Scientist: The target is a bacterial thioesterase family protein.

Target sequence: MNETEKEALLQMVIEQFIPFNQMLGIRYVPGNPLLVSIENRPELVGNERRKMLHGGVIATLLDVAGGMAILKNFLDTNDVHSRADMAEKMVRVATIDLRVDYLRPGIGERFTAKAEIIRPGKRVTVTRMELHNEEDVLLALGTGTYAV

Starting minibinder: SEPSEVEVYERMFDAFEDFQARLRAVRNSGDGDGDGDDEADAAWRDFQRRMRRLRRLLRRARRRRADDDDDALQ

Computed backbone of the complex, before any changes:
């Protein structure tokens, strides 16, 4: 699979396959490391006086970034041999633990999460994530532990 | 019977592969103006329709898997 095909696959998985991502409007952003984004809107606000993005939405965006970074790594390392193999990996990748440090109010028009694998493993992989707004202000940190 | 979570993802990959194949056929025909745009739009609409159904199936399959895991732990 060439890089263009990998990008198109990742975009479709993130944006179209997962119902919760589709409902929230999570989008793939081409980049290295893997990036996902969301546009702010009234339904995503937790504190309406401050127009603050709901803490649960922040956690979801970080978690999606973490899980998709693992999926991308399977593609990049040629650890996927068929559609059935890819489907099994998507089912097997599951969040064991997610820690979120909320550093600043979730204020902004667009929020972008990035994730990198910090401890690869055959059964458990650990990722680190960051969330920024459109002004590149760091709003939150994440650490994810995933079954693989 | 209802498909498993893995089977739903396989069908999602099939839908995506079909969509890509239709886009490649448009590009390879060299007819990228009127007829090509109509076929690309049709391919996208078909893909979206299939994905709406498959997302519903995925939610059901996930629910069944969670229920089965709970039963196995009893």
């Amino acid at each position: 699979m060439n890089e263009t095909e990998k990008e198109a696959l990742l975009q479709m998985v993130i944006e179209q396959f997962i119902p919760f991502n589709q409902m929230l409007g999570i989008r793939y952003v081409p980049g290295n490391p893997l990036l996902v984004s969301i546009e702010n809107r009234p339904e995503l606000v937790g504190n309406e006086r401050r127009k603050m993005l709901h803490g649960g939405v922040i956690a979801t965006l970080l978690d999606v970034a973490g899980g998709m970074a693992i999926l991308k790594n399977f593609l990049d390392t040629n650890d996927v041999h068929s559609r059935a193999d890819m489907a099994e990996k998507m089912v097997r990748v599951a969040t064991i633990d997610l820690r979120v440090d909320y550093l600043r109010p979730g204020i902004g028009e667009r929020f972008t999460a990035k994730a990198e694998i910090i401890r690869p493993g055959k059964r458990v992989t650990v990722t680190r994530m960051e969330l920024h707004n459109e002004e590149d202000v760091l709003l939150a940190l994440g650490t994810g532990t995933y079954a693989v | 019977s209802e498909p498993s979570e893995v089977e739903v993802y396989e069908r999602m990959f099939d839908a995506f592969e079909d969509f890509q194949a239709r886009l490649r056929a448009v590009r390879n025909s060299g007819d990228g103006d009127g007829d090509g745009d109509d076929e690309a739009d049709a391919a996208w609409r078909d893909f979206q329709r299939r994905m709406r159904r498959l997302r519903r199936l995925l939610r059901r399959a996930r629910r069944r898997r969670a229920d089965d895991d709970d039963d196995a732990l009893q």

Colleague: Every structure and binding outcome here is a computational prediction, not a measurement.

Scientist: The first mutant is E5W, in the binder's first helix, where Glu5 rests against target Val91. How does it compare with the start?

Colleague: It ranks far lower, and no reliable bound structure emerges. The bulky indole may not fit there, or the lost charge may matter. The starting design remains the reference.

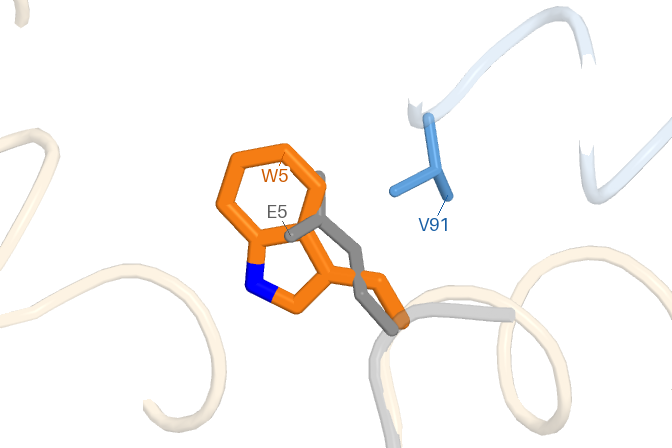
E5W beside target Val91, with the old side chain gray, the new one orange and target residues blue. Throughout, dashed lines are the polar contacts of just the one model drawn; the text goes by what most predictions agree on, which may be fewer bonds.

Scientist: What about Y9T? Binder Tyr9 lies against target Ile18, Ala87, Met90 and Val91.

Colleague: The calculation strongly disfavors it and cannot place the binder with confidence. Threonine is probably too short to cover that hydrophobic patch, and its branching suits a helix poorly.

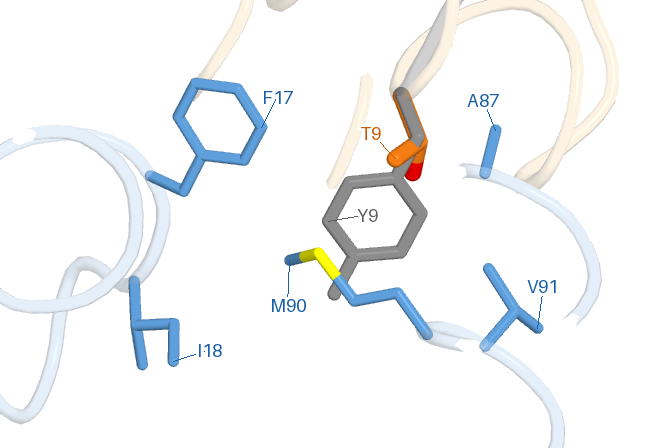
Y9T with target Phe17, Ile18, Ala87, Met90 and Val91.

Scientist: And F13L? Binder Phe13 sits among target Leu9, Phe17, Arg83, Met86, Ala87 and Met90.

Colleague: Predicted affinity increases, so this becomes the reference. Leucine gives up Leu9 and Met90 but keeps the rest, while binder Val6, Tyr9 and Asp14 gain packing against target Ala87, Phe17 and Arg83, respectively. A smaller side chain may let the helix settle closer.

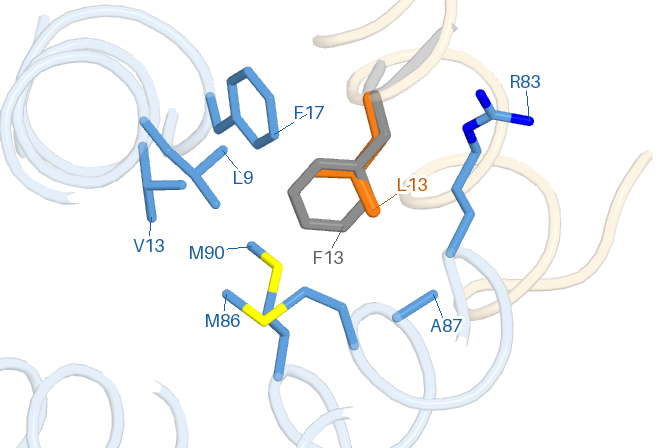
F13L with target Leu9, Phe17, Arg83, Met86, Ala87 and Met90.

Scientist: Y9F removes the hydroxyl from a binder ring that now touches target Phe17, Ile18, Ala87, Met90 and Val91. Does that matter?

Colleague: The ranking is essentially unchanged, and the reference keeps tyrosine. Phenylalanine touches the same residues, suggesting that the ring does the work. A salt bridge also appears between binder Glu17 and target Arg83.

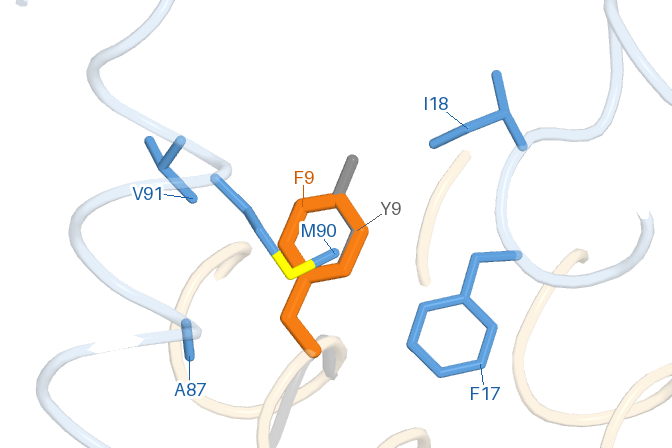
Y9F with target Phe17, Ile18, Ala87, Met90 and Val91.

Scientist: Take M12R with R55F. Binder Met12 contacts target Phe17. Arg55, on the binder's second helix, hydrogen-bonds to target Gln22 and the Gln16 backbone, and lies against Phe17 and Pro19.

Colleague: That is a much poorer predicted binder, without a dependable pose. One change puts charge against a hydrophobic surface and the other removes hydrogen-bond donors. Either could be responsible.

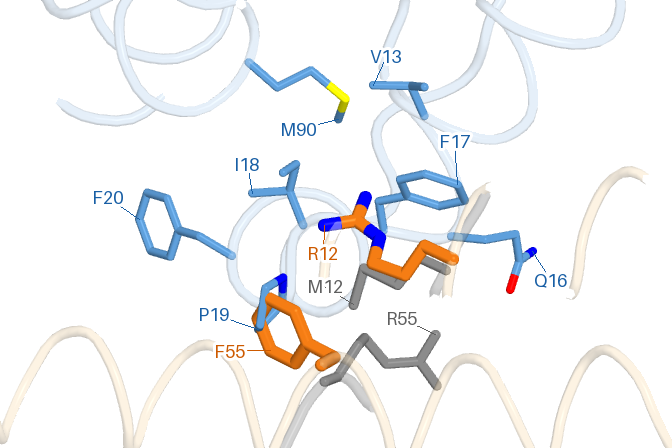
M12R and R55F laid onto the earlier design's pose, with target Val13, Gln16, Phe17 and Pro19.

Scientist: How about V6R, Y9F and E10L together? Binder Val6 touches target Ala87, Glu88 and Val91, Tyr9 covers its hydrophobic patch, and Glu10 meets target Ala84.

Colleague: They are predicted to boost binding, and all enter the reference. Arg6 forms a salt bridge with target Glu88, Leu10 leans on target Arg83, and Phe9 keeps most of the patch. Since Y9F alone was neutral, the charge pairing or the added hydrophobic packing may explain the gain.

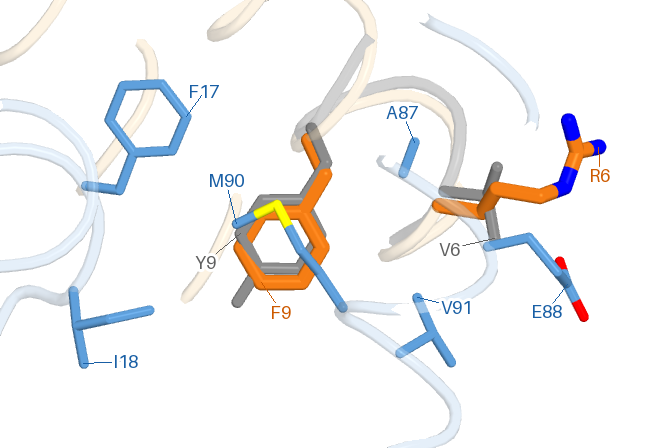
Y9F and V6R with target Ile18, Ala87, Glu88, Met90 and Val91.

Scientist: Next come E5N and L13M. Binder Glu5 touches target Val91, and Leu13 contacts target Phe17, Arg83, Met86 and Ala87.

Colleague: This mutant ranks lower, so the reference holds. Asn5 only grazes Val91, while Met13 keeps leucine's partners. The binder shifts, gaining some contacts around target Arg83 and Ala87 but losing packing at target Glu88 and Pro19. That shift may be the cost, though either change could cause it.

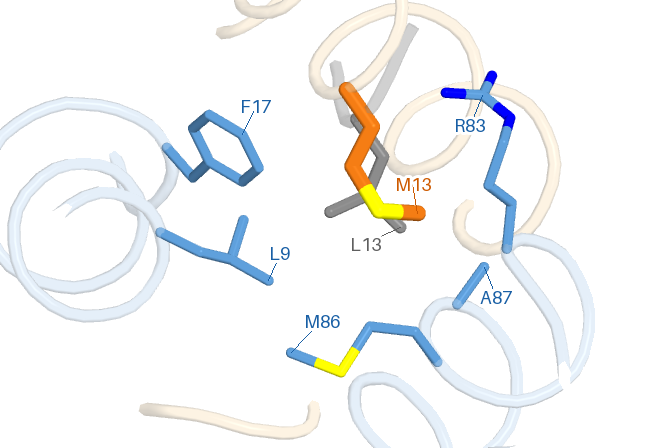
L13M with target Leu9, Phe17, Arg83, Met86 and Ala87.

Scientist: What happens with E5Q, F16G and L58T? Besides Glu5 at target Val91, binder Phe16 covers target Ala8, Leu9 and Met12, and binder Leu58 brushes target Phe17, Ile18 and Pro19.

Colleague: Predicted affinity decreases sharply, and the pose becomes uncertain. Glycine removes a whole ring and tends to loosen helices, making F16G a plausible cause, but the other changes could contribute.

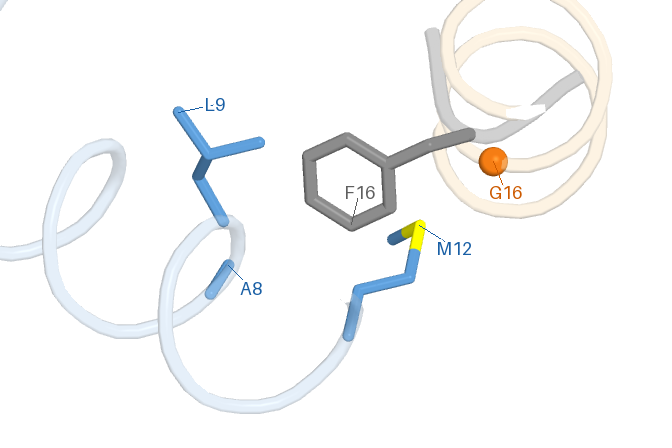
F16G with target Ala8, Leu9 and Met12.

Scientist: Consider M12F with R59V. Binder Met12 touches target Phe17, and Arg59 touches target Pro19.

Colleague: The calculation favors the pair, which joins the reference. Phe12 spans target Leu9, Met12, Val13 and Phe17, and Val59 retains Pro19. Binder Val8 and Phe9 also gain target Phe17, although packing by binder Glu5 and Arg6 fades and Phe9 leaves target Ile18. The new ring plausibly fills the hydrophobic surface better, but Val59 may help too.

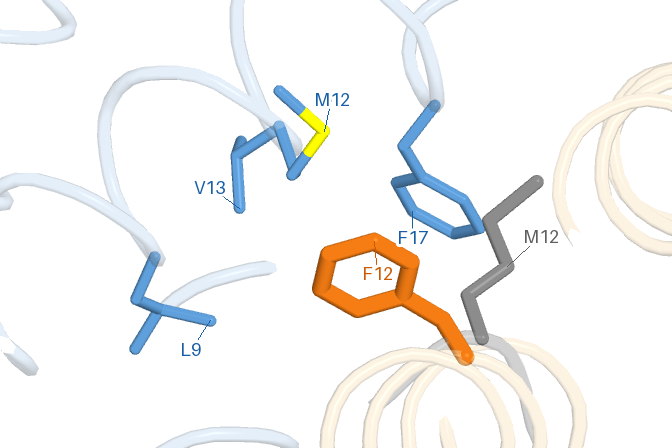
M12F with target Leu9, Met12, Val13 and Phe17.

Scientist: Then F12L alone, replacing that ring against target Leu9, Met12, Val13 and Phe17?

Colleague: It is predicted to diminish binding greatly. Leucine keeps Met12 and Phe17 but no longer reaches Leu9 or Val13, and binder Leu10 loses a backbone hydrogen bond to target Arg83. Being hydrophobic is apparently not enough here; the ring's breadth seems to matter.

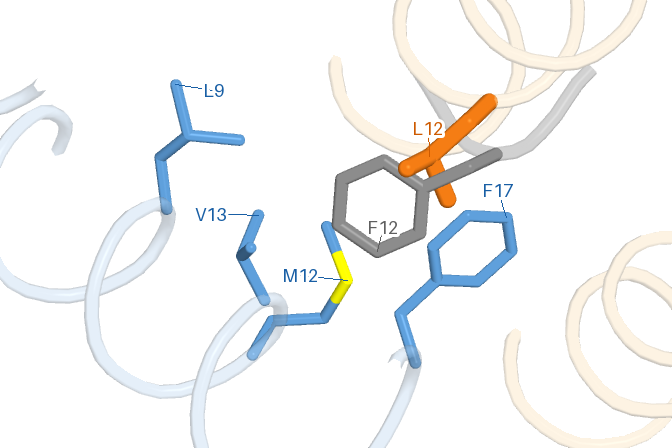
F12L with target Leu9, Met12, Val13 and Phe17.

Scientist: E17D shortens the binder acid that pairs with target Arg83. What follows?

Colleague: Predicted binding holds steady, and the reference keeps glutamate. Aspartate forms the same salt bridge, probably because the flexible arginine can meet either length.

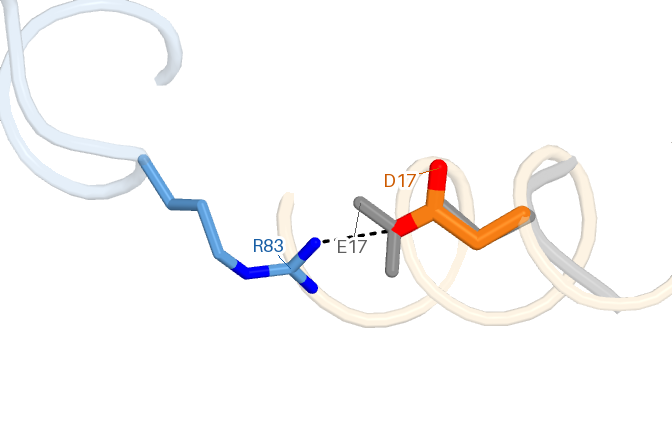
E17D with target Arg83.

Scientist: Suppose E17D, at that salt bridge, comes with R24A. Binder Arg24, farther along the first helix, has no lasting target contact.

Colleague: It ranks about level with the reference, so neither change is kept. The bridge persists and Ala24 makes no steady contact either, consistent with a position outside the interface.

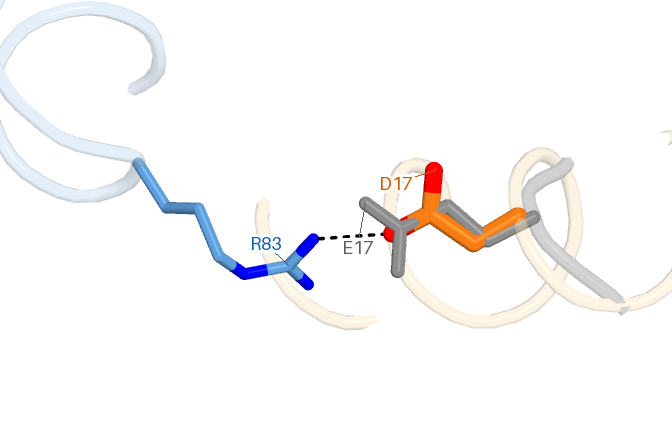
E17D with target Arg83.

Scientist: Now F9M, F12K and R65T. Binder Phe9 contacts target Phe17, Met86, Ala87 and Met90, Phe12 spans the surface from target Leu9 to Phe17, and Arg65 skims target Val91.

Colleague: This is a far poorer predicted binder. Met9 trades Met86 for Val91, and Thr65 has no stable partner. Lys12 touches Phe17 and hydrogen-bonds to its backbone, but abandons target Leu9, Met12 and Val13. Lost aromatic packing is a likely reason, echoing F12L, though the changes cannot be separated.

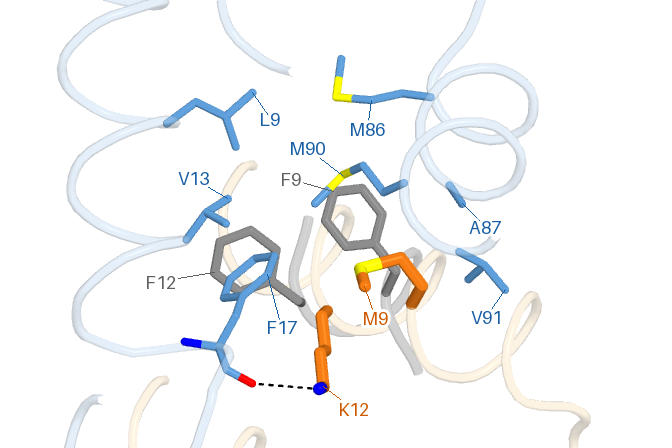
F9M and F12K with target Leu9, Val13, Phe17, Met86, Ala87, Met90 and Val91.

Scientist: D71R reverses a charge near the binder's C-terminus, where Asp71 has no steady target partner. Any effect?

Colleague: The calculation is largely indifferent, and the reference stays. Arginine finds no partner either, so this charge probably matters little.

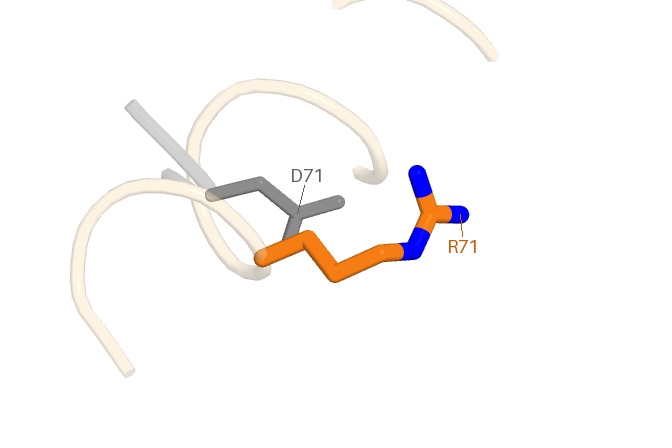
D71R, with no target residue close enough to be drawn.

Scientist: How do R6Y, F9Y and L10I fare? Binder Arg6 now only skims target Ala87, Glu88 and Val91, and Phe9 sits on target Phe17, Met86, Ala87 and Met90. Leu10 lies against target Arg83 and Ala87, with a backbone hydrogen bond to Arg83.

Colleague: They rank far lower. Tyr6 presses against the residues arginine skimmed, Tyr9 swaps Met86 for Val91, and Ile10 keeps the packing without the hydrogen bond. The contacts hardly explain so large a drop. Tyrosine at position 9 was tolerated earlier, so the lost positive charge or isoleucine's poorer fit in a helix may be involved.

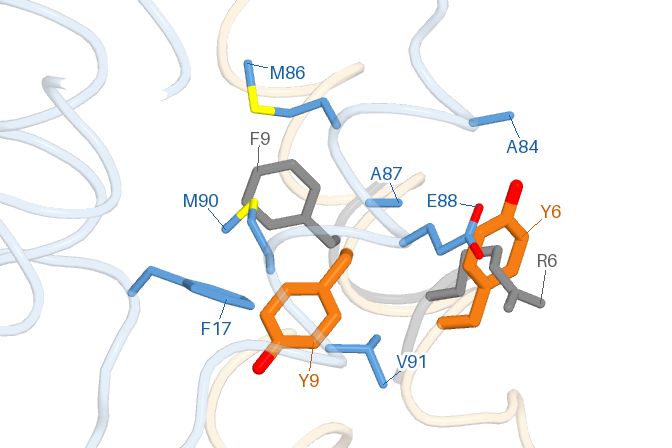
F9Y and R6Y with target Phe17, Met86, Ala87, Glu88, Met90 and Val91.

Scientist: And R6Y with F12Y and L13I? Binder Arg6 has those light contacts, Phe12 covers target Leu9, Met12, Val13 and Phe17, and Leu13 now meets target Arg83 and Met86.

Colleague: The combination is heavily disfavored by the calculation, and no trustworthy complex results. Tyr12 might bury a hydroxyl among hydrophobic groups, and isoleucine branches close to the backbone, but no single change can be blamed.

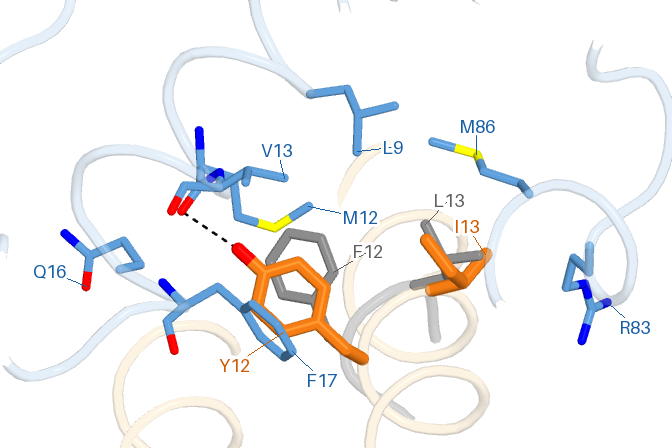
F12Y and L13I with target Leu9, Met12, Val13, Phe17, Arg83 and Met86.

Scientist: What if F12L and E17D are combined, altering both the binder ring beside target Leu9 and Val13 and the acid paired with target Arg83?

Colleague: Predicted affinity decreases steeply. Asp17 keeps the salt bridge, while Leu12 again loses Leu9 and Val13. Given the single changes, F12L very likely accounts for the drop.

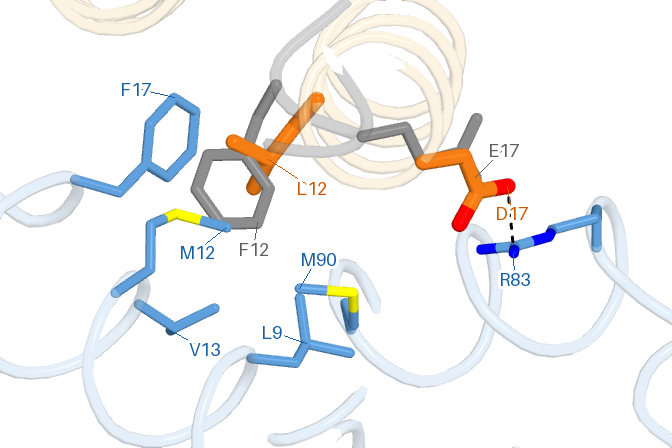
F12L and E17D with target Leu9, Met12, Val13, Phe17 and Arg83.

Scientist: What about D31V? Binder Asp31 lies in the loop between the helices, without a persistent target contact.

Colleague: Predicted binding is about the same, and the change is left out. Valine makes no lasting contact either, so its hydrophobic surface presumably goes unused.

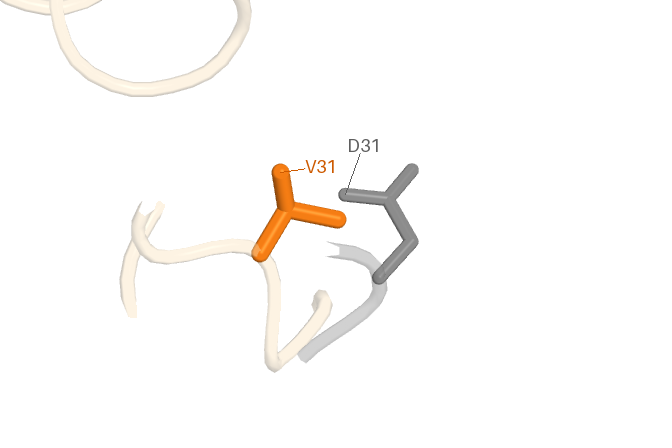
D31V, with no target residue close enough to be drawn.

Scientist: Which design comes out best overall?

Colleague: The one carrying V6R, Y9F, E10L, M12F, F13L and R59V. It ranks far higher than the start, with a confidently predicted interface.

Final sequence: SEPSEREVFLRFLDAFEDFQARLRAVRNSGDGDGDGDDEADAAWRDFQRRMRRLRRLLVRARRRRADDDDDALQ

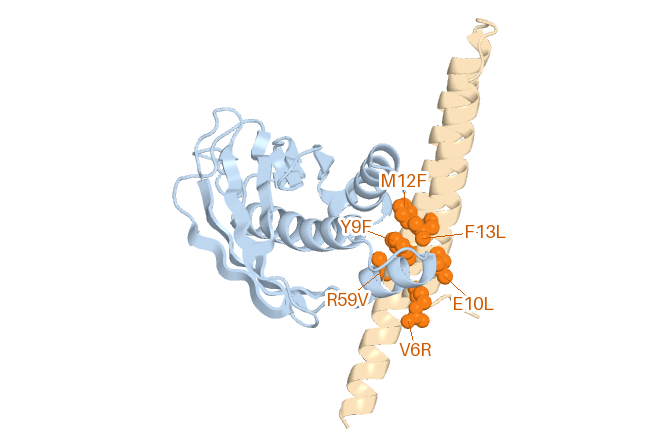
The whole final complex, with the target pale blue, the binder pale orange and side chains that differ from the start as orange spheres.

Scientist: So what does this target want from a binder?

Colleague: The predictions favor a hydrophobic helical face fitted around target Phe17, with polar partners at its edges. On the binder's first helix, that means an aromatic ring at position 9 against target Met86, Ala87 and Met90, phenylalanine at 12 reaching target Leu9 and Val13, and leucine rather than phenylalanine at 13. Binder Phe16 covers target Ala8, Leu9 and Met12. Target Arg83 takes packing from binder Leu10 and salt bridges from acids at 14 and 17, with glutamate or aspartate serving equally at 17.

On the binder's second helix, Trp44, Phe47 and Met51 cover the area around target Gln16, Arg55 hydrogen-bonds to its backbone, and Leu58 and Val59 meet target Pro19. Their individual importance is untested. The changes at binder positions 24, 31 and 71 make little difference.

The predictions argue against tryptophan at 5, threonine at 9 and leucine at 12. With less certainty, because they come with other changes, they also discourage charged or polar residues at 12, glycine at 16, tyrosine at 6 and the loss of Arg55.